# Redesigning a nanobody against the ribonuclease P protein

The target is the protein component of ribonuclease P from Pseudomonadota: MGDQSPDVDQADHHFRDAYRLRKTDEYSSVFAFKRAIKGRYLIVHFRPNGGDTARLGVVVAKKLARRAVERNRIKRVVREGFRLQRGTLPALDMIVRLHRPLKDATRTSVHEDLSGLLRRLPG

The starting binder is a nanobody: QVQLVESGGGLVQAGGSLRLSCAASGITISKYTMAWYRQDPGKQRALVARIFMGGITNYDDSVKGRFTISRDNAKNTVHLQMNSLKPEDTAVYYCNAEDIFEMEEYWGQGTQVTVSS

In silico complex, binder last:
Amino acid sequence: MGDQSPDVDQADHHFRDAYRLRKTDEYSSVFAFKRAIKGRYLIVHFRPNGGDTARLGVVVAKKLARRAVERNRIKRVVREGFRLQRGTLPALDMIVRLHRPLKDATRTSVHEDLSGLLRRLPG
Amino acid sequence: QVQLVESGGGLVQAGGSLRLSCAASGITISKYTMAWYRQDPGKQRALVARIFMGGITNYDDSVKGRFTISRDNAKNTVHLQMNSLKPEDTAVYYCNAEDIFEMEEYWGQGTQVTVSS
Repeated sequence: MGDQSPDVDQADHHFRDAYRLRKTDEYSSVFAFKRAIKGRYLIVHFRPNGGDTARLGVVVAKKLARRAVERNRIKRVVREGFRLQRGTLPALDMIVRLHRPLKDATRTSVHEDLSGLLRRLPG
Repeated sequence: QVQLVESGGGLVQAGGSLRLSCAASGITISKYTMAWYRQDPGKQRALVARIFMGGITNYDDSVKGRFTISRDNAKNTVHLQMNSLKPEDTAVYYCNAEDIFEMEEYWGQGTQVTVSS
């Protein structure tokens, strides 16, 4: 049976997208729902998605983290924390965003902030 | 340099209609969340209507069913159609552009809407 690149690529694409918000429309839909919870460094915006799994978008504004390396590091910490807890999260689309600089914050502080916020999600 | 220029305000009788326009330069509005705010004397600006990049809209409850926000990405303009106007709609209306990803905002200088009874 043909296992050509197109079929594998589509499976990889759908699998990789299963837990991520990618399109501007998906981000807008979450923001327009107007539900959010605020932690020390992070804010989680969320909405029910009608599906069976949580999905994540991450936003780090340049004015809060000027260097791309720093922004990517923050995004990676958030994505890893989400991935570790995803199986217990309610079926919400969520955007995790930085709302203040991380001057003195450690990786552990950001991880703890995220974990606390995820426990406060409804459902 | 980013500029937002409002037009279309003026004096109208209650029950009438106005169409506000906001011409943008220095940004491509298709990449922005666009909004109209109003300001009453002595008060802070309050959201009236918002249109997100994906086309989703939010309205203040007091204007739902009467006002419609729309965007024309080709002309780089945003509009607020204001129908069934009431004297309490009297205010200065401001166009707003927000990059919700970078937390940056731009404002117009405002246009006066006056609704007489």

The site spans the target's helical residues from Thr24 to Ala32, along with Lys34, Val59, Ala61, Lys62, Lys63 and Arg97. The binder reaches it with its CDR2 loop (Phe52, Met53, Ile56, Asn58) and its CDR3 loop (Ile100 to Met103). Numbering is sequential, with no antibody scheme applied.

Every structure and effect on binding here is computed, not measured. Each step makes replacements in the running best, initially the starting binder, and is compared with it.

## Where CDR2 and CDR3 meet the target

What N58Y+M103P does to predicted binding is weaken it sharply. Binder Asn58 normally rests against target Lys34, while binder Met103 lies against the target's Ala61, Lys63 and Arg97, its backbone hydrogen-bonding to Lys63. Proline lacks a backbone NH and could disrupt that arrangement, but the variant has no reliable pose to check.

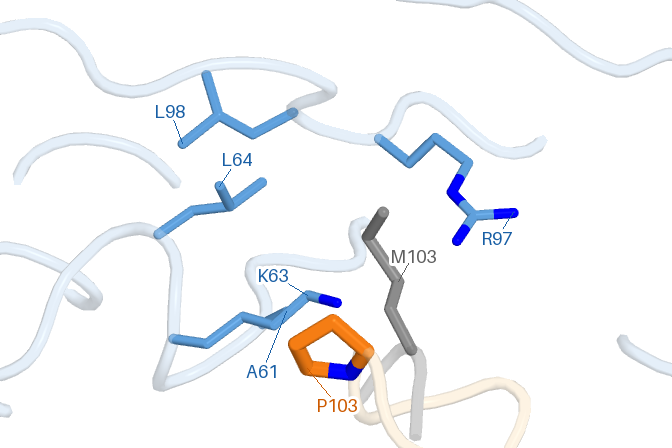
M103P, overlaid on the earlier pose near target Ala61, Lys63 and Arg97, with the old side chain gray, the new one orange and target residues blue. Each close-up shows one of several predicted models, with close polar atoms joined by dashes; a bond that most other predictions lack is treated as absent in the text.

The N58Q+E104D variant is predicted to engage the target less strongly than the running best. It lengthens the amide beside target Lys34 and shortens an acid that has no steady contact. Its placement is uncertain, leaving the loss unexplained.

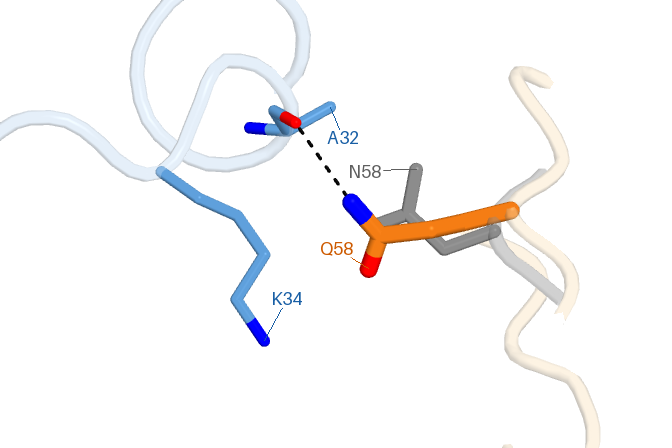
N58Q beside target Ala32 and Lys34.

The M53I+I56F variant is a weaker predicted binder than the running best. Binder Met53 sits on target Thr24, and binder Ile56 on target Ser28 and Ser29. Added branching or bulk may fit poorly against this helix, though no dependable pose emerges.

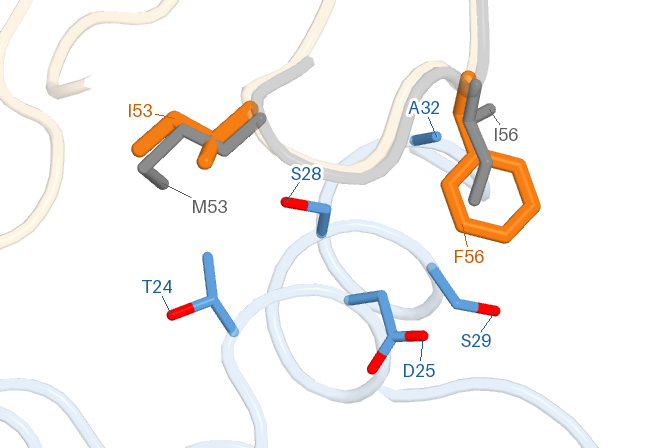
M53I+I56F near target Thr24, Ser28 and Ser29.

M53P strengthens predicted binding and becomes the running best. Proline keeps the contact with target Thr24, but the pose shifts: binder Phe101 leaves target Val59, and binder Glu102 and Met103 lose their hydrogen bonds to target Lys62 and Lys63. The contacts do not explain the gain; perhaps the rigid ring holds CDR2 in a favorable shape.

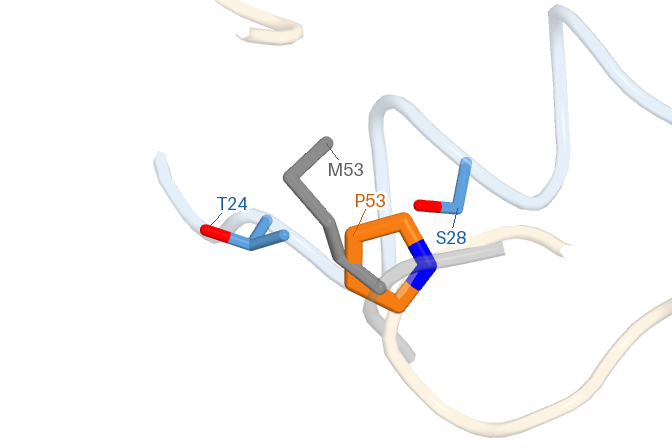
M53P beside target Thr24 and Ser28.

## Around the target's Tyr27 and Phe31

With T33V+I100M, the binder is expected to engage more strongly, and both replacements carry forward. Binder position 33 has no steady contact before or after. Met100 covers the same target residues as isoleucine, Tyr27, Ser28 and Phe31, while the backbone of binder Pro53 gains a hydrogen bond to Ser28. Flexible methionine may settle better against the aromatic rings, but either replacement could be responsible.

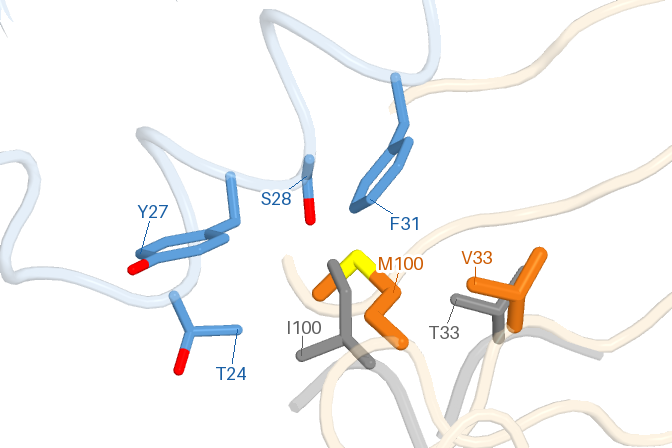
T33V+I100M, with target Tyr27, Ser28 and Phe31.

The F52H+F101V variant is a far weaker binder in the model. It removes the binder's phenyl rings from two patches of the target: Ser28, Phe31 and Ala32 for position 52, Thr24 and Tyr27 for position 101. Polar histidine and small valine plausibly cover these less well, although the pose is unresolved.

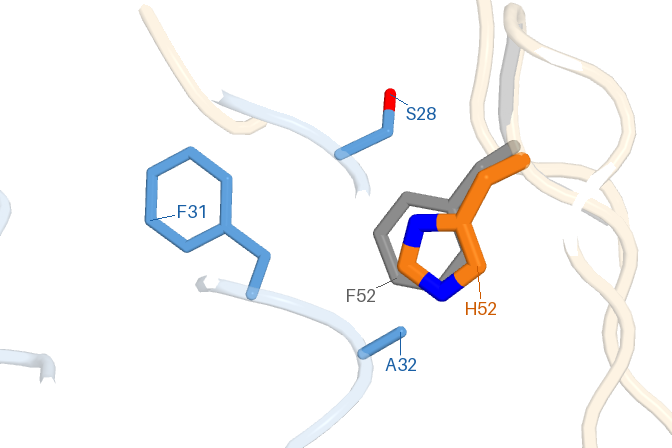
F52H near target Ser28, Phe31 and Ala32.

What I29V+E104D does to computed binding is strengthen it, making this the running best. Binder position 29 stays without a steady contact, Asp104 just grazes target Lys63, and binder Met103 loses a contact with target Val59. An acid near a lysine could help, but the evidence is thin, and E104D also appeared in an earlier pair that fared worse.

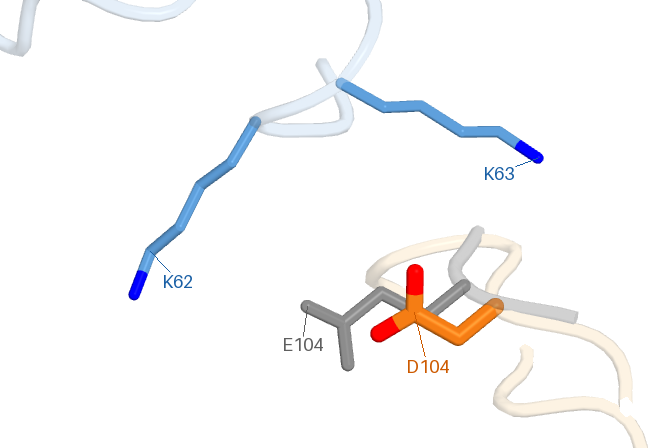
E104D near target Lys62 and Lys63.

The F101I+E102D variant is predicted to engage far less strongly. Binder Phe101 lies against target Tyr27, whereas isoleucine only brushes target Val59. Binder Glu102, which by now has regained its hydrogen bond to the backbone of target Lys62, gives way to an aspartate that touches Lys62 without that bond. Both new side chains may simply lack the reach.

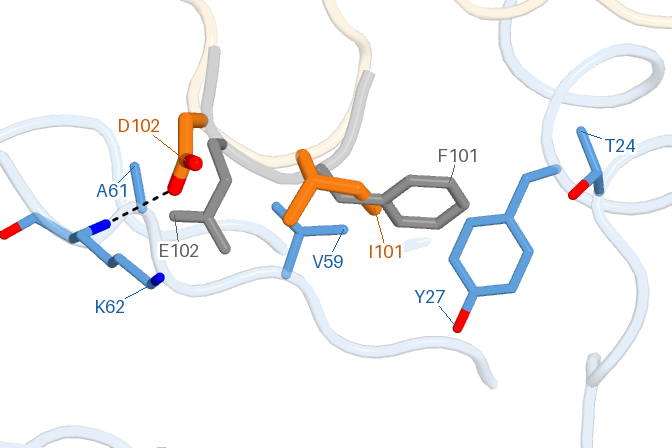
F101I+E102D among target Tyr27, Val59 and Lys62.

## CDR2 along the helix, CDR3 beside Arg97

The F52W+N58Q variant is about level with the running best in predicted binding and is not kept. Tryptophan covers the target's Ser28, Phe31 and Ala32 as phenylalanine does. Glutamine preserves the hydrogen bond that binder Asn58 now makes to the Ala32 backbone, but leans on Ala32 instead of target Lys34, and binder Ile56 loses touch with Ala32. Retaining an aromatic ring and an amide seems tolerable.

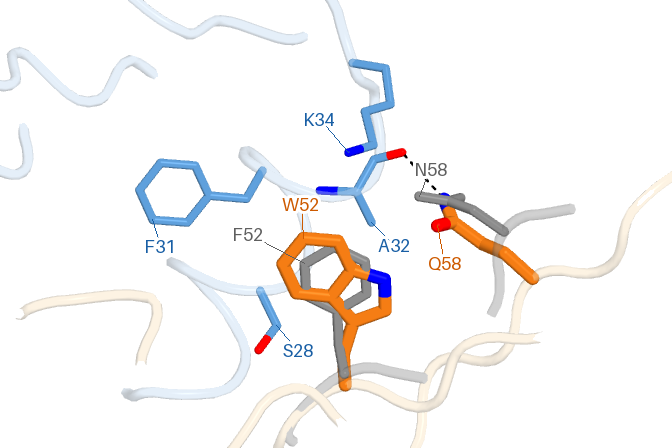
F52W+N58Q against target Ser28, Phe31, Ala32 and Lys34.

R50S leaves predicted binding roughly as it is, so the running best stands. Binder Arg50 only skims target Phe31 and Lys34, and serine makes no steady contact. The arginine apparently contributes little overall.

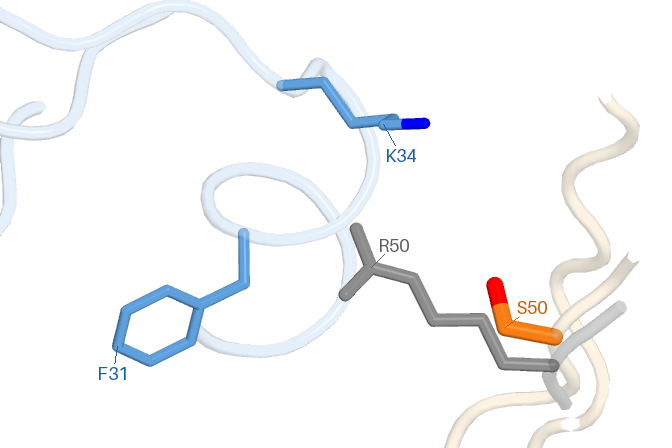
R50S near target Phe31 and Lys34.

The G54D+M100I variant engages far less strongly in the prediction. Binder Gly54 barely reaches target Asp25; aspartate presses against it, bringing like charges together. Ile100 keeps methionine's partners. Elsewhere the binder gains contacts with target Thr24 and Val59, but loses one with Ser29 and its hydrogen bonds to Ser28 and Lys62. Charge repulsion is a plausible cause, though not separable from the return to isoleucine.

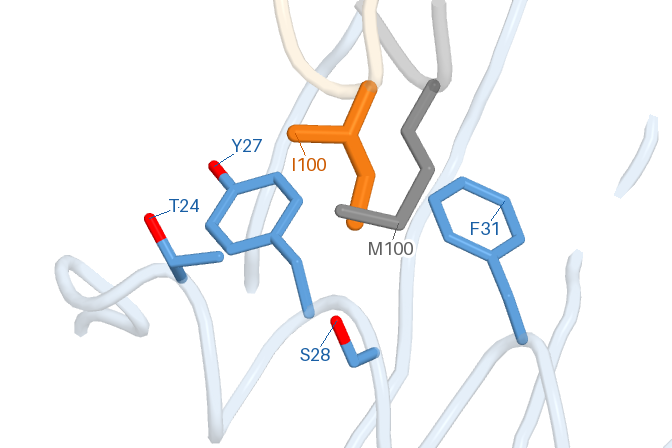
M100I against target Tyr27, Ser28 and Phe31.

The N58E+M103Y variant is a weaker predicted binder. Glu58 touches target Ala32 and Lys34 but lacks asparagine's hydrogen bond to the Ala32 backbone, and binder Ile56 loses Ala32. Tyr103 keeps the backbone bond to target Lys63, which Met103 has recovered, and adds a bond to target Arg97 while giving up Ala61. The new bond evidently does not offset the pair's costs.

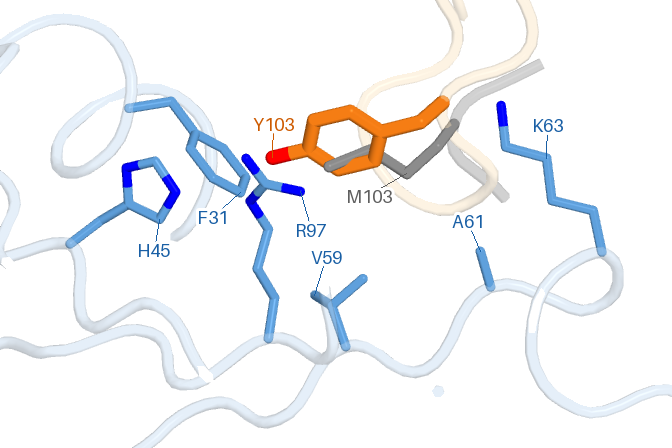
M103Y near target Ala61, Lys63 and Arg97.

What F52L does to modelled binding is weaken it greatly. Leucine still touches the target's Ser28, Phe31 and Ala32, and binder Arg50 even gains a hydrogen bond to the Phe31 backbone. The contacts alone do not explain the drop. Since tryptophan was tolerated in its pair, a broad, nonpolar aromatic face is probably what matters.

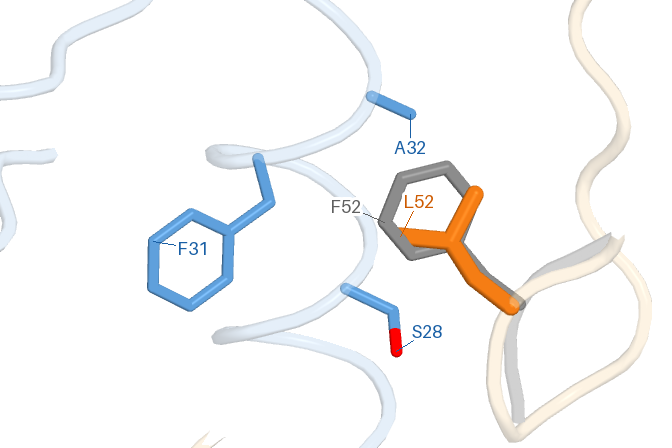
F52L against target Ser28, Phe31 and Ala32.

## Facing Thr24 and the lysine pair

The P53R+M103D variant is expected to engage far less strongly. It puts charges where binder Pro53 meets target Thr24 and Ser28, and where binder Met103 meets target Ala61 and Arg97. Both spots may prefer nonpolar packing, but without a trustworthy pose that remains a guess.

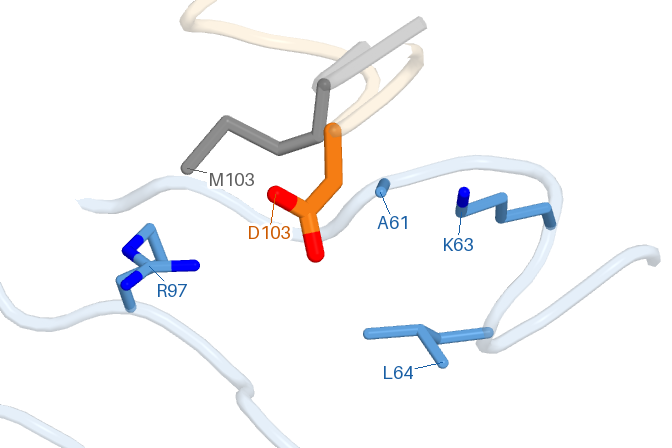
M103D near target Ala61, Lys63 and Arg97.

The P53I+D104E variant is a much weaker predicted binder. Ile53 retains the contact with target Thr24 and the backbone bond to target Ser28, and binder Phe101 gains Thr24. Glu104 loses aspartate's faint touch on target Lys63. Such modest changes hardly account for the result, which may reflect the loss of proline's rigidity.

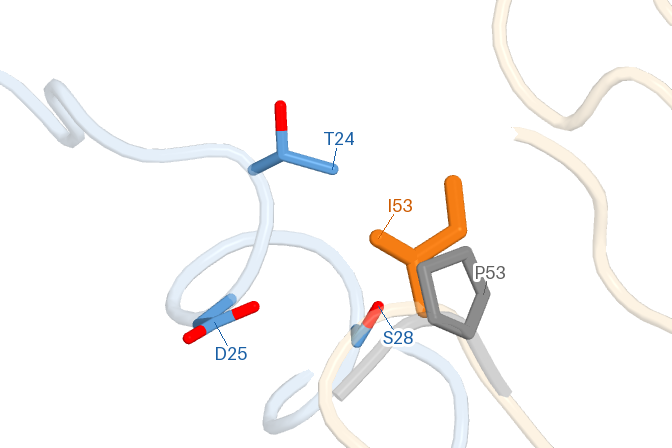
P53I beside target Thr24, Asp25 and Ser28.

G54L+F101L sharply weakens predicted binding and yields no credible pose. Leucine adds bulk where binder Gly54 sits close to target Asp25, and replaces the ring that binder Phe101 sets against target Tyr27. Either could be the problem.

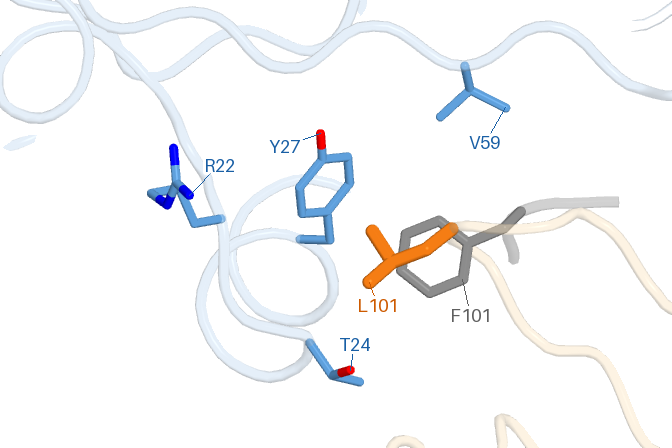
F101L near target Thr24, Tyr27 and Val59.

With P53F, the binder engages far less strongly in the model. Phenylalanine touches target Thr24 and Ser28 and keeps the backbone bond, and binder Phe101 gains target Val59. However, binder Phe52 loses Ser28, and binder Asn58 loses both its bond to target Ala32 and its contact with Lys34. The large ring seems to unsettle the rest of CDR2.

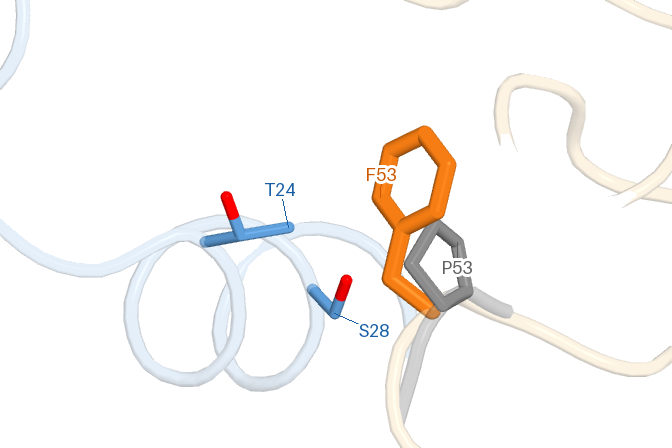
P53F beside target Thr24 and Ser28.

The N58D+E102M variant is a far weaker computed binder, and its pose shifts. Asp58 loses asparagine's hold on target Ala32 and Lys34. Met102 lies on target Val59 and Ala61 and bonds to Lys62 backbone to backbone. Binder Met103 reaches target Arg71, and binder Glu105 forms a salt bridge with target Lys63, but CDR2 also sheds its bond to target Ser28 and contacts with Ser29 and Ala32. The CDR3 gains appear to come at CDR2's expense.

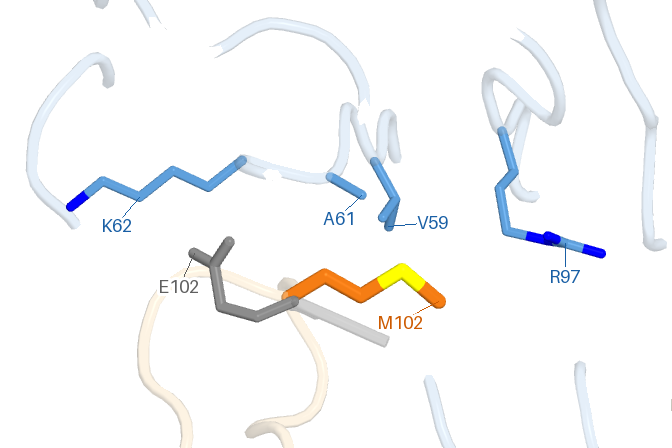
E102M near target Val59, Ala61 and Lys62.

What P53M does to predicted binding is weaken it greatly. The original methionine still touches target Thr24, but the backbone bond to target Ser28 disappears, as does binder Met103's contact with target Arg97. Isoleucine and phenylalanine kept that bond and also fared badly, so proline's shape is the likelier explanation.

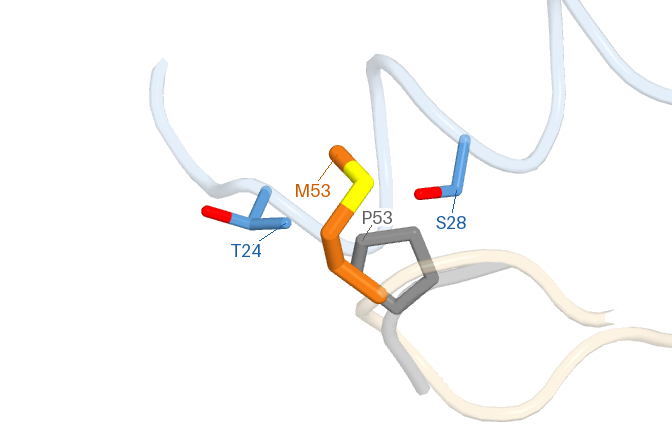
P53M beside target Thr24 and Ser28.

## The interface as a whole

The best design carries I29V+T33V+M53P+I100M+E104D. It is predicted to bind far more strongly than the starting nanobody, with a confidently modelled interface.

Its sequence is: QVQLVESGGGLVQAGGSLRLSCAASGITVSKYVMAWYRQDPGKQRALVARIFPGGITNYDDSVKGRFTISRDNAKNTVHLQMNSLKPEDTAVYYCNAEDMFEMDEYWGQGTQVTVSS

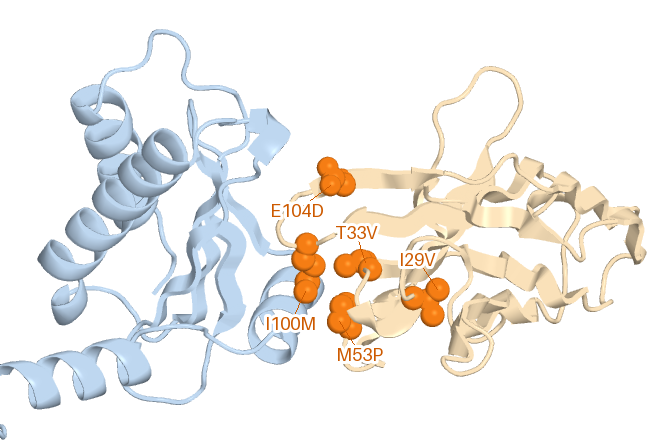
The final complex, with the target pale blue, the binder pale orange and side chains that differ from the start as orange spheres.

The predictions favor a CDR2 fitted closely to the target's helix. The clearest preferences, each isolated by single replacements, are proline at binder position 53, against target Thr24 and Ser28, and phenylalanine over leucine at 52, against target Phe31 and Ala32. Tryptophan may also serve at 52. Binder Ile56 adds nonpolar packing, and a neutral amide at 58 suits the target's Ala32 backbone.

In CDR3, the predictions favor methionine at 100 and phenylalanine at 101 around target Tyr27, glutamate at 102 to reach the target's Lys62 backbone, and methionine at 103 across target Ala61 and Arg97. These preferences come from paired replacements and are less certain, as are the roles of binder Val29, Val33 and Asp104.

The predictions argue against replacing binder Pro53 or giving up the aromatic rings at 52 and 101. More tentatively, they disfavor acids at 58 and either charge or bulk at 54, beside target Asp25. An extra hydrogen bond or salt bridge does not rescue predicted binding in any variant here that loosens CDR2.